# Designing a nanobody against a Nocardioides AMIN domain-containing protein

The nanobody covered a largely hydrophobic surface of strands and loops on an AMIN domain-containing protein from Nocardioides. Valine, leucine, proline and phenylalanine supplied much of that surface, alongside two arginines. The structures and binding effects described here were all calculated, and none was measured.

Target sequence, possibly one domain of the protein: MTMLQAATEDRIAIHTVKNPAAGQLVEIGAGNRLDVKFTHGLTSSWEVVTRPVNLVPLAVGRASFSFLAFRTDVPVQELVLRRSSGETRTLRVVTQP

Starting nanobody: QVQLVESGGGLVQAGGSLRLSCAASGSTISNYYMGWYRQAPGKERELVAAISSSGDETYYADSVKGRFTISRDNAKNTVYLQMNSLKPEDTAVYYCAAVVRGATFDYWGQGTQVTVSS

Here is the predicted structure of the unmutated complex.
């Protein structure tokens, strides 16, 4: 089971998206971690509103925007975050094999 | 509607083993990514292990790699977490979750307590 052991022992690459632009395209390999970070406002908070099914959250809570990307046949999926003001950011996520 | 019921938790000595079960009803779990999360007091609920809908991809948190194994049994509509070489740091309420498109996890079990004494 060389492939399973390699996957168990391999370091997961982390793809960090800081302050995403509206409609930003994000490409991530299957098996890797996607982090979304915002650097503004202690009084502002973001929350996940729409999540692609293949992006499994690493933690549950408003403070965490880290996801493990599983393989998917869907070419482009949307991850939508919303801040307390009502402003949204839509990321267009492409998960590569 | 999917209902998830965890079982298999309890008190165990460090170094021991437990097998958690997550029995699903109301719908087959074959279309869902399934995950085990845990929550210790004062901490966020965090992903421990996940398994793809097809079962061919698994994920383990670094803190449990080599000790925990997630698996699924389609005939029983059940997901398992085999936990070996348990440590006091593994003490938490363990939750089974089914991942649904478009939202955070929509289906959670009630949780099962795991307590590891030194």
């Amino acid at each position: 089971m060389t492939m399973l052991q390699a996957a168990t022992e391999d370091r997961i690459a982390i793809h960090t998206v800081k302050n995403p632009a509206a409609g930003q395209l994000v490409e991530i390999g299957a098996g890797n971690r996607l982090d979304v970070k915002f650097t503004h406002g202690l009084t502002s908070s973001w929350e996940v509103v729409t999540r692609p099914v293949n992006l499994v959250p690493l933690a549950v809570g408003r403070a965490s925007f880290s996801f493990l990307a599983f393989r998917t046949d869907v070419p482009v999926q949307e991850l939508v975050l919303r801040r307390s003001s009502g402003e949204t950011r839509t990321l267009r996520v492409v998960t590569q094999p | 509607q999917v209902q998830l019921v965890e079982s298999g938790g309890g008190l165990v000595q460090a170094g021991g083993s437990l097998r958690l079960s997550c029995a699903a009803s109301g719908s087959t779990i074959s279309n869902y990514y399934m995950g085990w999360y845990r929550q210790a007091p004062g901490k966020e609920r965090e992903l421990v292990a996940a398994i793809s809908s097809s079962g061919d991809e698994t994920y383990y948190a670094d803190s449990v790699k080599g000790r925990f194994t997630i698996s699924r049994d389609n005939a029983k509509n059940t997901v398992y977490l085999q936990m070996n070489s348990l440590k006091p740091e593994d003490t938490a309420v363990y939750y089974c979750a089914a991942v649904v498109r478009g939202a955070t996890f929509d289906y959670w079990g009630q949780g099962t307590q795991v307590t590891v004494s030194s």

Numbering runs sequentially along each chain and follows no antibody scheme. Every edit was in the binder, and each round was compared with the parent sequence, meaning the best design up to that point.

## The CDR2 and CDR3 contacts

Round 1 made D56E in CDR2, and predicted binding was essentially unchanged. The aspartate had formed a salt bridge with target R71, whereas the longer glutamate found no lasting partner. That bridge therefore seemed dispensable. The starting design remained the parent sequence.

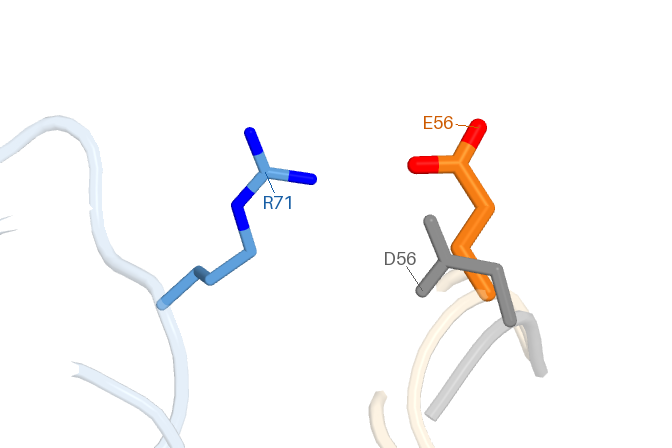
D56E beside target R71, with the old side chain gray, the new one orange and target residues blue. Throughout, dashed lines are the polar contacts of just the one model drawn; the text goes by what most predictions agree on, which may be fewer bonds.

Round 2, A50L/S52E/T104D, was predicted to bind far more weakly. Binder A50 and S52 in CDR2 had rested against target F70, and the backbone of T104 in CDR3 had hydrogen-bonded to target R51. The variant could not be placed reliably. Bulk or charge beside the phenylalanine may have interfered, but no edit was tested separately.

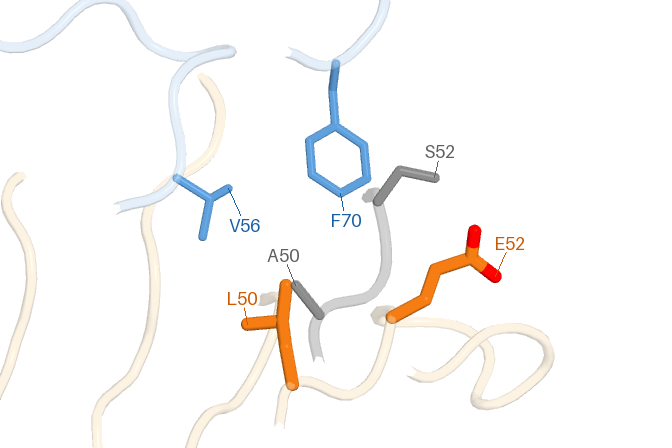
A50L and S52E with target V56 and F70.

G102A, in round 3, left the modelled interaction about as strong as before. This CDR3 glycine had shared a backbone hydrogen bond with target R51, while alanine only grazed target T50, R51 and V53. Binder D106 gained a salt bridge to that arginine, possibly offsetting the loss.

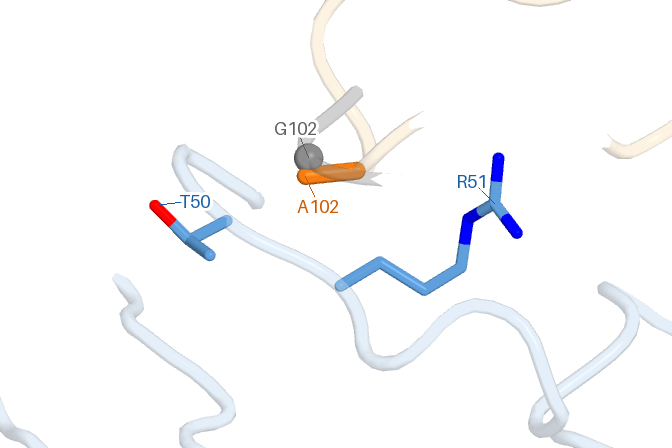
G102A with target T50 and R51.

Round 4 combined E57F/V99Y/V100I and was expected to have little effect on affinity. In CDR2, E57 had lain against target F70 and R71 and hydrogen-bonded to the latter's backbone; phenylalanine kept only the F70 contact. In CDR3, Y99 traded the valine's contact with target V53 for R51, V56 and P57, while position 100 stayed peripheral. Gains and losses may have cancelled.

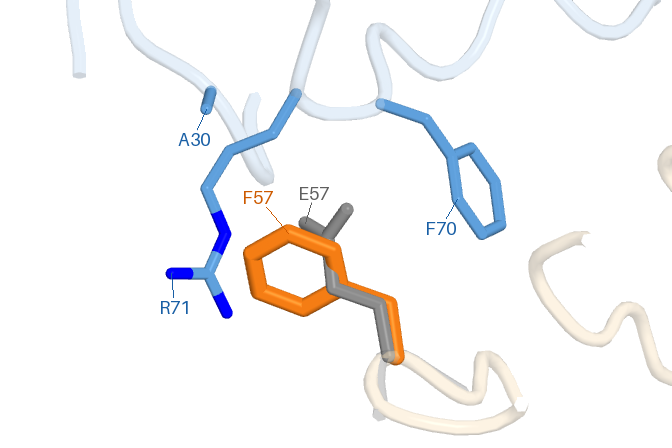
E57F with target A30, F70 and R71.

With E57V in round 5, predicted binding was much weaker. Valine could not supply the glutamate's side-chain hydrogen bond to the target R71 backbone, and it branches close to the main chain. Either difference might have mattered, but no dependable complex emerged to show which.

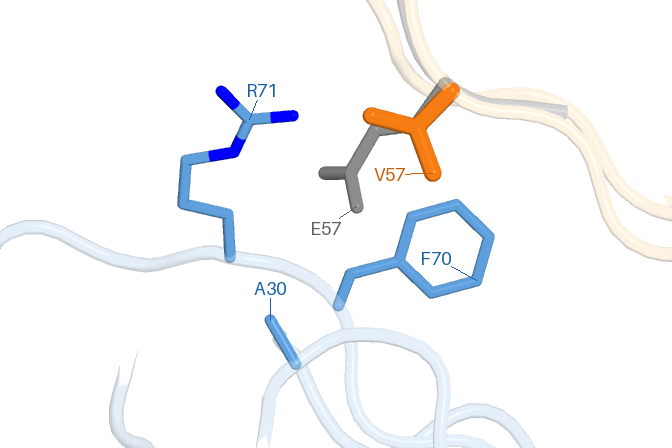
E57V with target A30, F70 and R71.

Round 6 introduced D56A/E57M/Y59V, and the modelled interaction got far weaker. The edits removed both CDR2 acids that had met target R71 and shrank the tyrosine that had covered target I12, L58 and L68. Losing polar and hydrophobic contacts together was a plausible cause, although the variant's position on the target was uncertain.

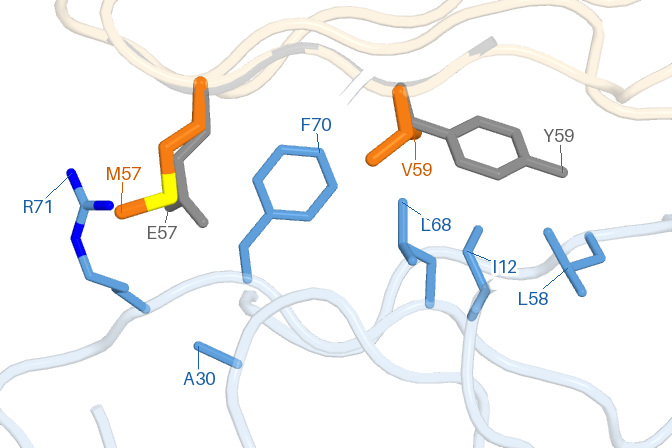
Y59V and E57M laid onto the earlier design's pose, with target I12, L58, L68, F70 and R71.

A50Y/R101K/F105V, round 7, was expected to reduce affinity sharply. It put a large ring where binder A50 had met target F70 and removed the CDR3 ring, F105, that had covered target V56 and P57. Binder R101 had made only glancing contacts. Crowding at one site or a gap at the other could have been responsible, but no convincing arrangement was found.

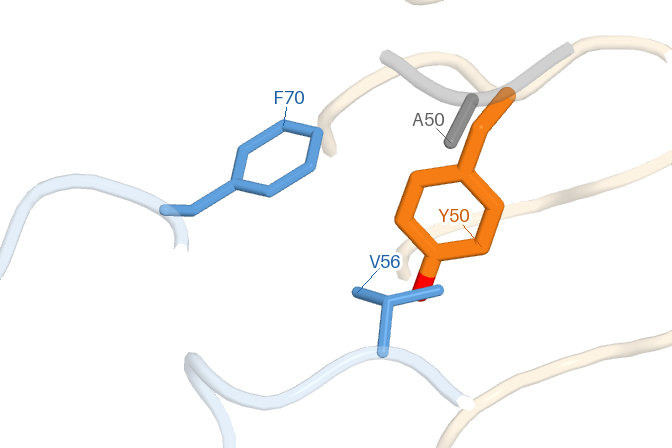
A50Y with target V56 and F70.

In round 8, G102M made no appreciable difference to predicted binding. Methionine only brushed target V49 and T50, and the backbone hydrogen bond to target R51 passed from binder residue 102 to its neighbour, R101. The loop apparently could adjust around a larger residue without profiting from it.

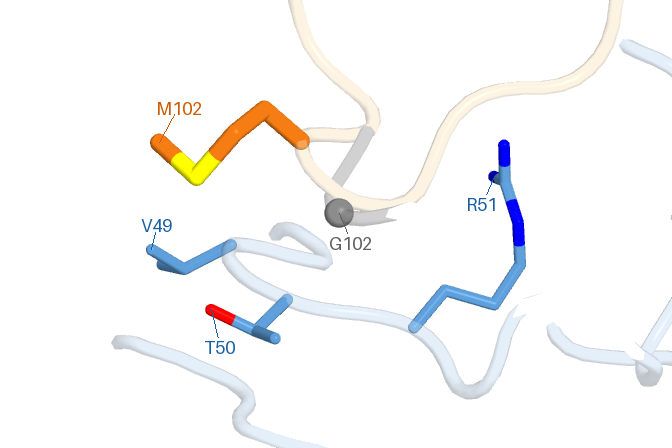
G102M with target V49, T50 and R51.

Round 9, D56N, was predicted to bind about as tightly as the parent sequence. The neutral amide lost the salt bridge to target R71 and formed no steady replacement. Together with D56E, this suggested that the design did not depend on that charge pair.

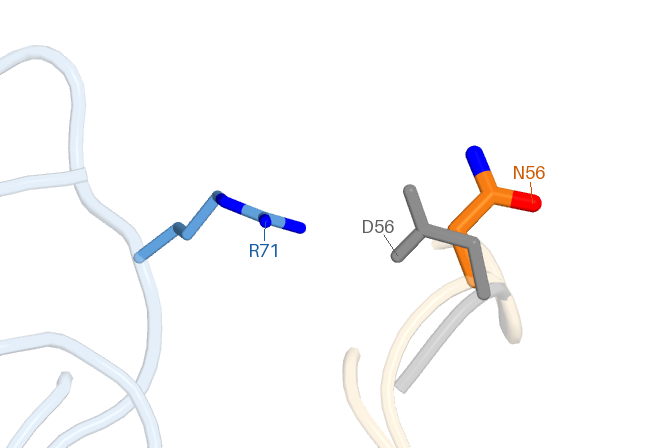
D56N beside target R71.

R101K alone, in round 10, was not expected to shift affinity. The CDR3 arginine had skimmed target R51, V53 and Q77, whereas lysine settled against V53. The positive charge remained, and the added packing brought no evident benefit.

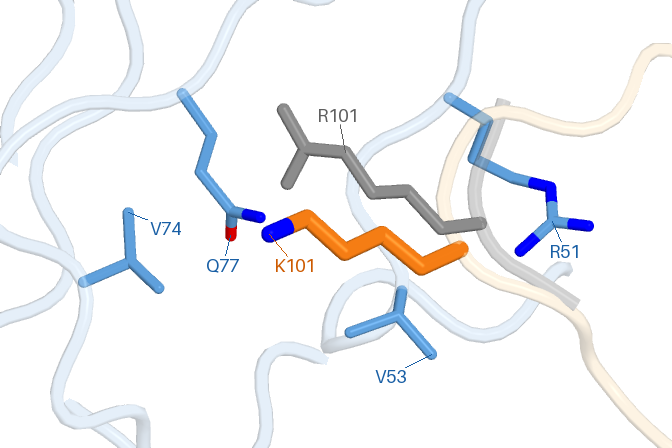
R101K with target R51, V53, V74 and Q77.

## CDR2 around target F70

Round 11 tested E57F by itself, and predicted binding was weaker. The ring touched target G31 and F70 but gave up the glutamate's packing and hydrogen bond at target R71. Hydrophobic contact apparently did not repay that loss, which suggested that the CDR3 edits in round 4 had compensated for it.

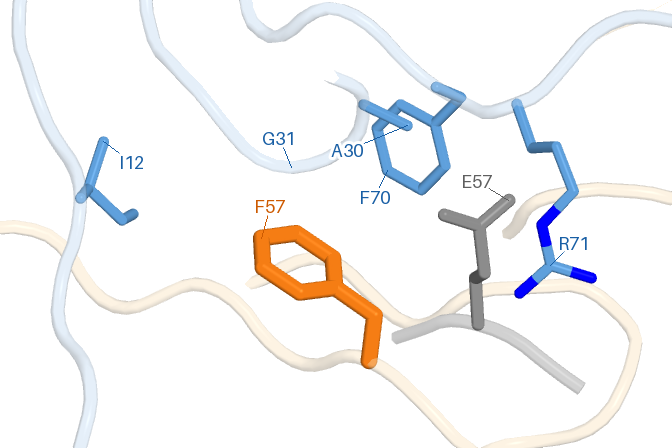
E57F with target I12, A30, G31, F70 and R71.

E57Y followed in round 12 and was predicted to bind much more weakly. Another ring replaced the glutamate beside target F70 and R71, and this time the complex could not be modelled with confidence. The contacts did not explain why tyrosine fared worse than phenylalanine.

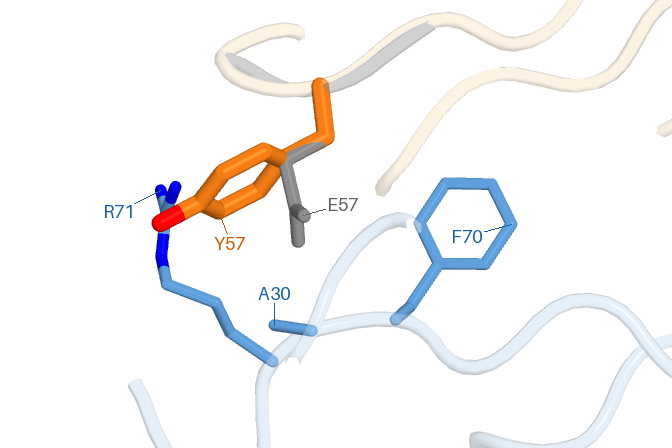
E57Y laid onto the earlier design's pose, with target A30, F70 and R71.

After Y59W in round 13, the modelled interaction kept roughly the same strength. Tryptophan retained the tyrosine's contacts with target L58 and L68 but lost target I12. A different large ring seemed adequate for this hydrophobic patch. The parent sequence was still the starting design.

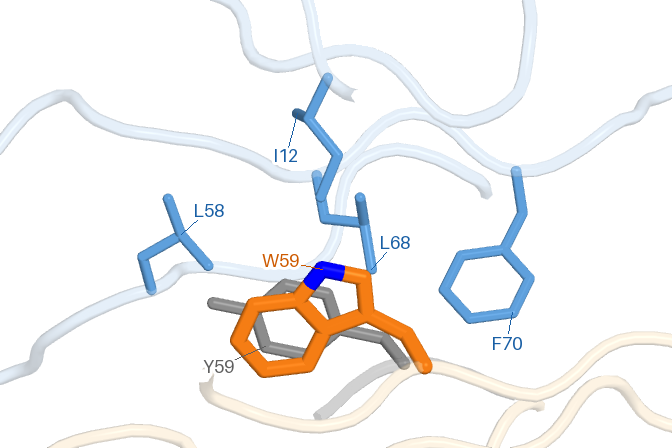
Y59W with target I12, L58, L68 and F70.

## CDR3 and CDR1 along target residues 51 to 57

Round 14 made R101G, which was predicted to bind more tightly. Like the arginine, glycine made only light contacts, here with target R51, P52 and V53. Binder V99 shifted from target V53 to V56, binder F105 lost target P57, and binder D106 formed a salt bridge with target R51. Those shifts had also appeared in neutral rounds, so they did not explain the gain. Greater loop freedom, or removing a positive charge near target R51, may have helped. R101G was carried forward.

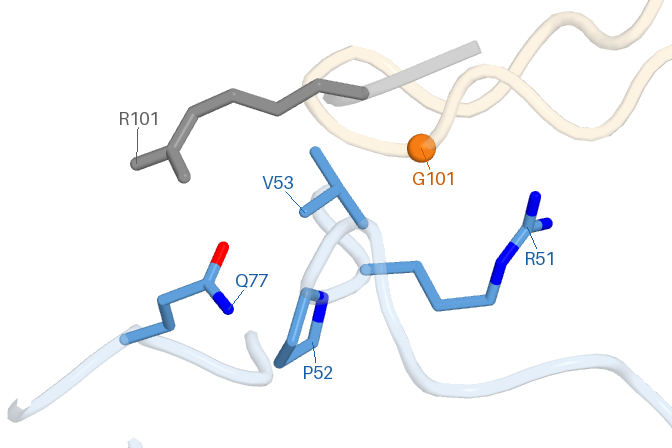
R101G with target R51, P52, V53 and Q77.

V99F, in round 15, was expected to enhance affinity. Valine had reached target V56, while phenylalanine covered both V56 and P57. The larger nonpolar side chain probably filled this patch more fully, much as tyrosine had in round 4. The parent sequence now carried V99F/R101G.

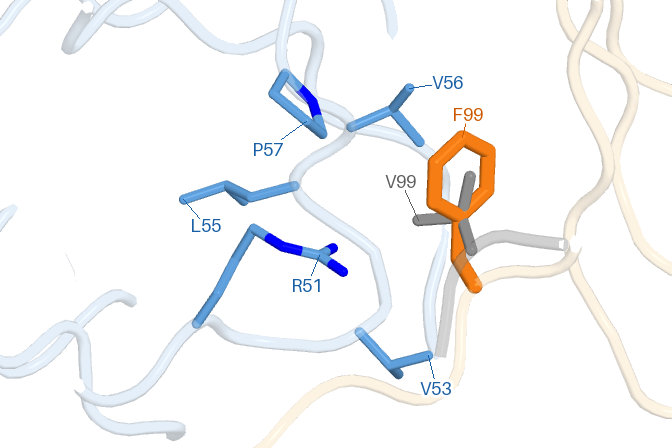
V99F with target R51, V53, L55, V56 and P57.

Round 16 brought Y33L/E57S/F99M, and the modelled interaction got stronger. In CDR1, leucine kept the tyrosine's contacts with target N54 and F70 but lost target V53 and the hydrogen bond to the R71 backbone. Binder S57 kept target F70 while dropping all the glutamate's interactions with R71, which in this parent sequence included a salt bridge. Binder M99 retained target V56 but not P57.

These losses did not account for the gain, and no single edit could be credited. They did show that gripping target R71 was optional in this combination; perhaps a small serine fitted where branched or bulky replacements had not. All three edits entered the parent sequence.

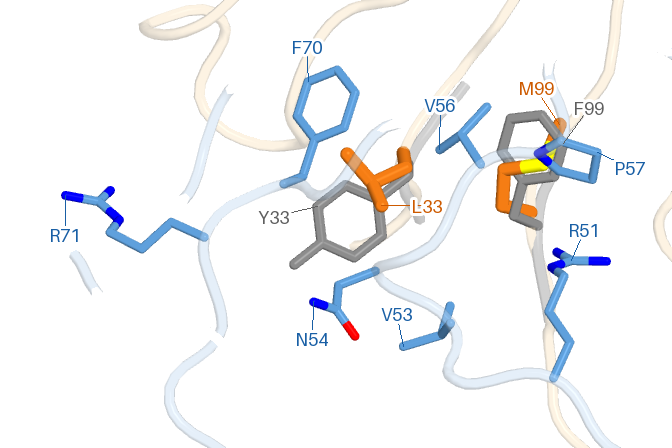
Y33L and F99M with target R51, V53, N54, V56, P57, F70 and R71.

## Target F70 and its surroundings

For L33G/I51R/G101L in round 17, predicted binding was far weaker. The nanobody adopted a different orientation. Glycine lost the leucine's packing against target N54 and F70, and CDR2 position 51 went from grazing target F70 to grazing L58. Binder L101 landed on target A59, V60, S64 and F65. Those new contacts evidently did not make up for the original arrangement, though the edit responsible was not isolated.

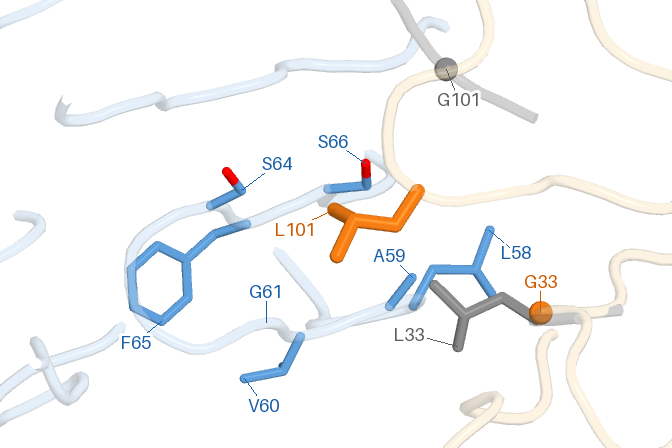
G101L and L33G with the old binder laid onto the new pose, beside target L58, A59, V60, S64 and F65.

Y59M, round 18, left expected affinity about level. Methionine kept target L68 and exchanged I12 and L58 for G31, A69 and F70, while framework residue L47 of the binder also reached target L68. A long nonpolar side chain could apparently stand in for the ring. The parent sequence kept its tyrosine.

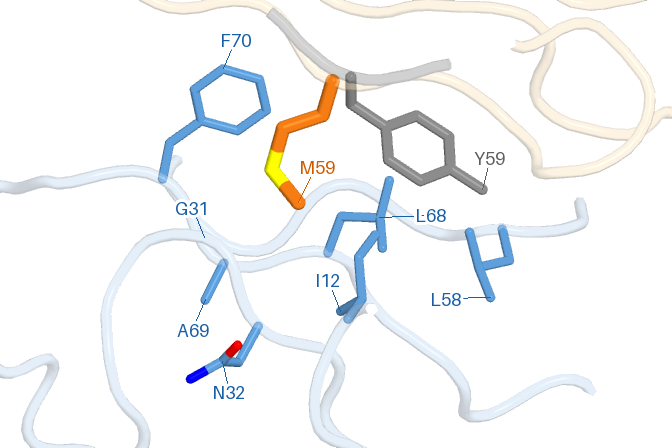
Y59M with target I12, G31, L58, L68, A69 and F70.

Round 19, L33G/S52G/S57R, was expected to reduce affinity greatly. All three binder positions had packed against target F70. Afterwards G33 had no steady contact, G52 scarcely reached the ring, and only R57 still lay against it. Stripping side chains from around the phenylalanine was a likely cause, although placing an arginine near target R71 may also have hurt.

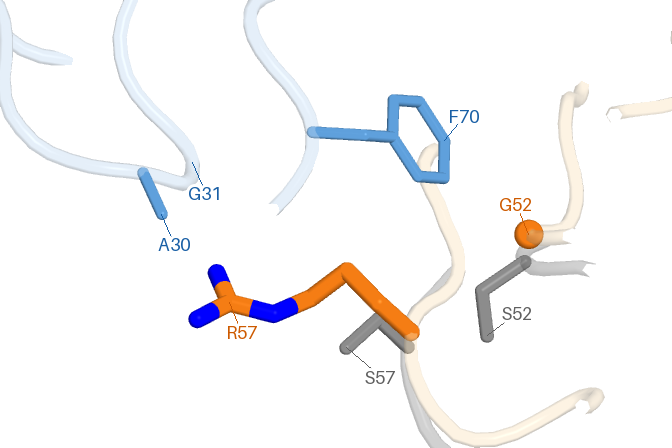
S57R and S52G with target A30, G31 and F70.

## The whole interface

The best design came from round 16 and differed from the start by Y33L/E57S/V99M/R101G. It was predicted to bind far more tightly than the starting nanobody, and its interface was modelled with confidence.

Final nanobody: QVQLVESGGGLVQAGGSLRLSCAASGSTISNYLMGWYRQAPGKERELVAAISSSGDSTYYADSVKGRFTISRDNAKNTVYLQMNSLKPEDTAVYYCAAMVGGATFDYWGQGTQVTVSS

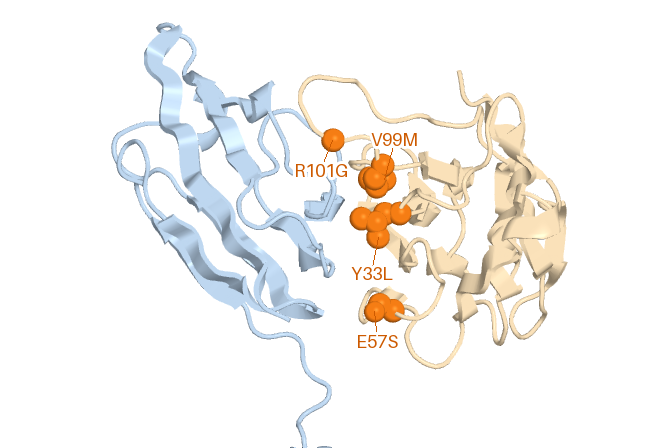
The final complex, with the target pale blue, the binder pale orange and side chains that differ from the start as orange spheres.

The predictions favored surrounding target F70 with modest side chains: leucine at binder position 33, alanine at 50, and serines at 52 and 57. Target L58 and L68 were covered by binder Y59, where tryptophan or methionine served about equally well. At binder position 99, a nonpolar residue larger than valine suited target V56, with phenylalanine helping by itself and methionine present in the best combination.

Near target R51, the predictions favored glycine at binder position 101. Binder G102 supplied a backbone hydrogen bond but tolerated larger residues, and binder D106 supplied a salt bridge. The framework held target residues 57 to 60 through Y37, E44, R45, L47 and W108, including backbone hydrogen bonds from R45 and L47. None of these framework residues was edited, so their importance was inferred from contacts alone.

The predictions argued against valine or aromatic rings as lone edits at binder position 57. They also disfavored combinations that enlarged position 50, cut position 33 to glycine, or shrank position 59 or 105 to valine, although those edits were never isolated. Salt bridges to target R71 appeared optional, while well-fitted packing over target F70 and the neighbouring hydrophobic surface characterized the designs with the strongest predicted binding.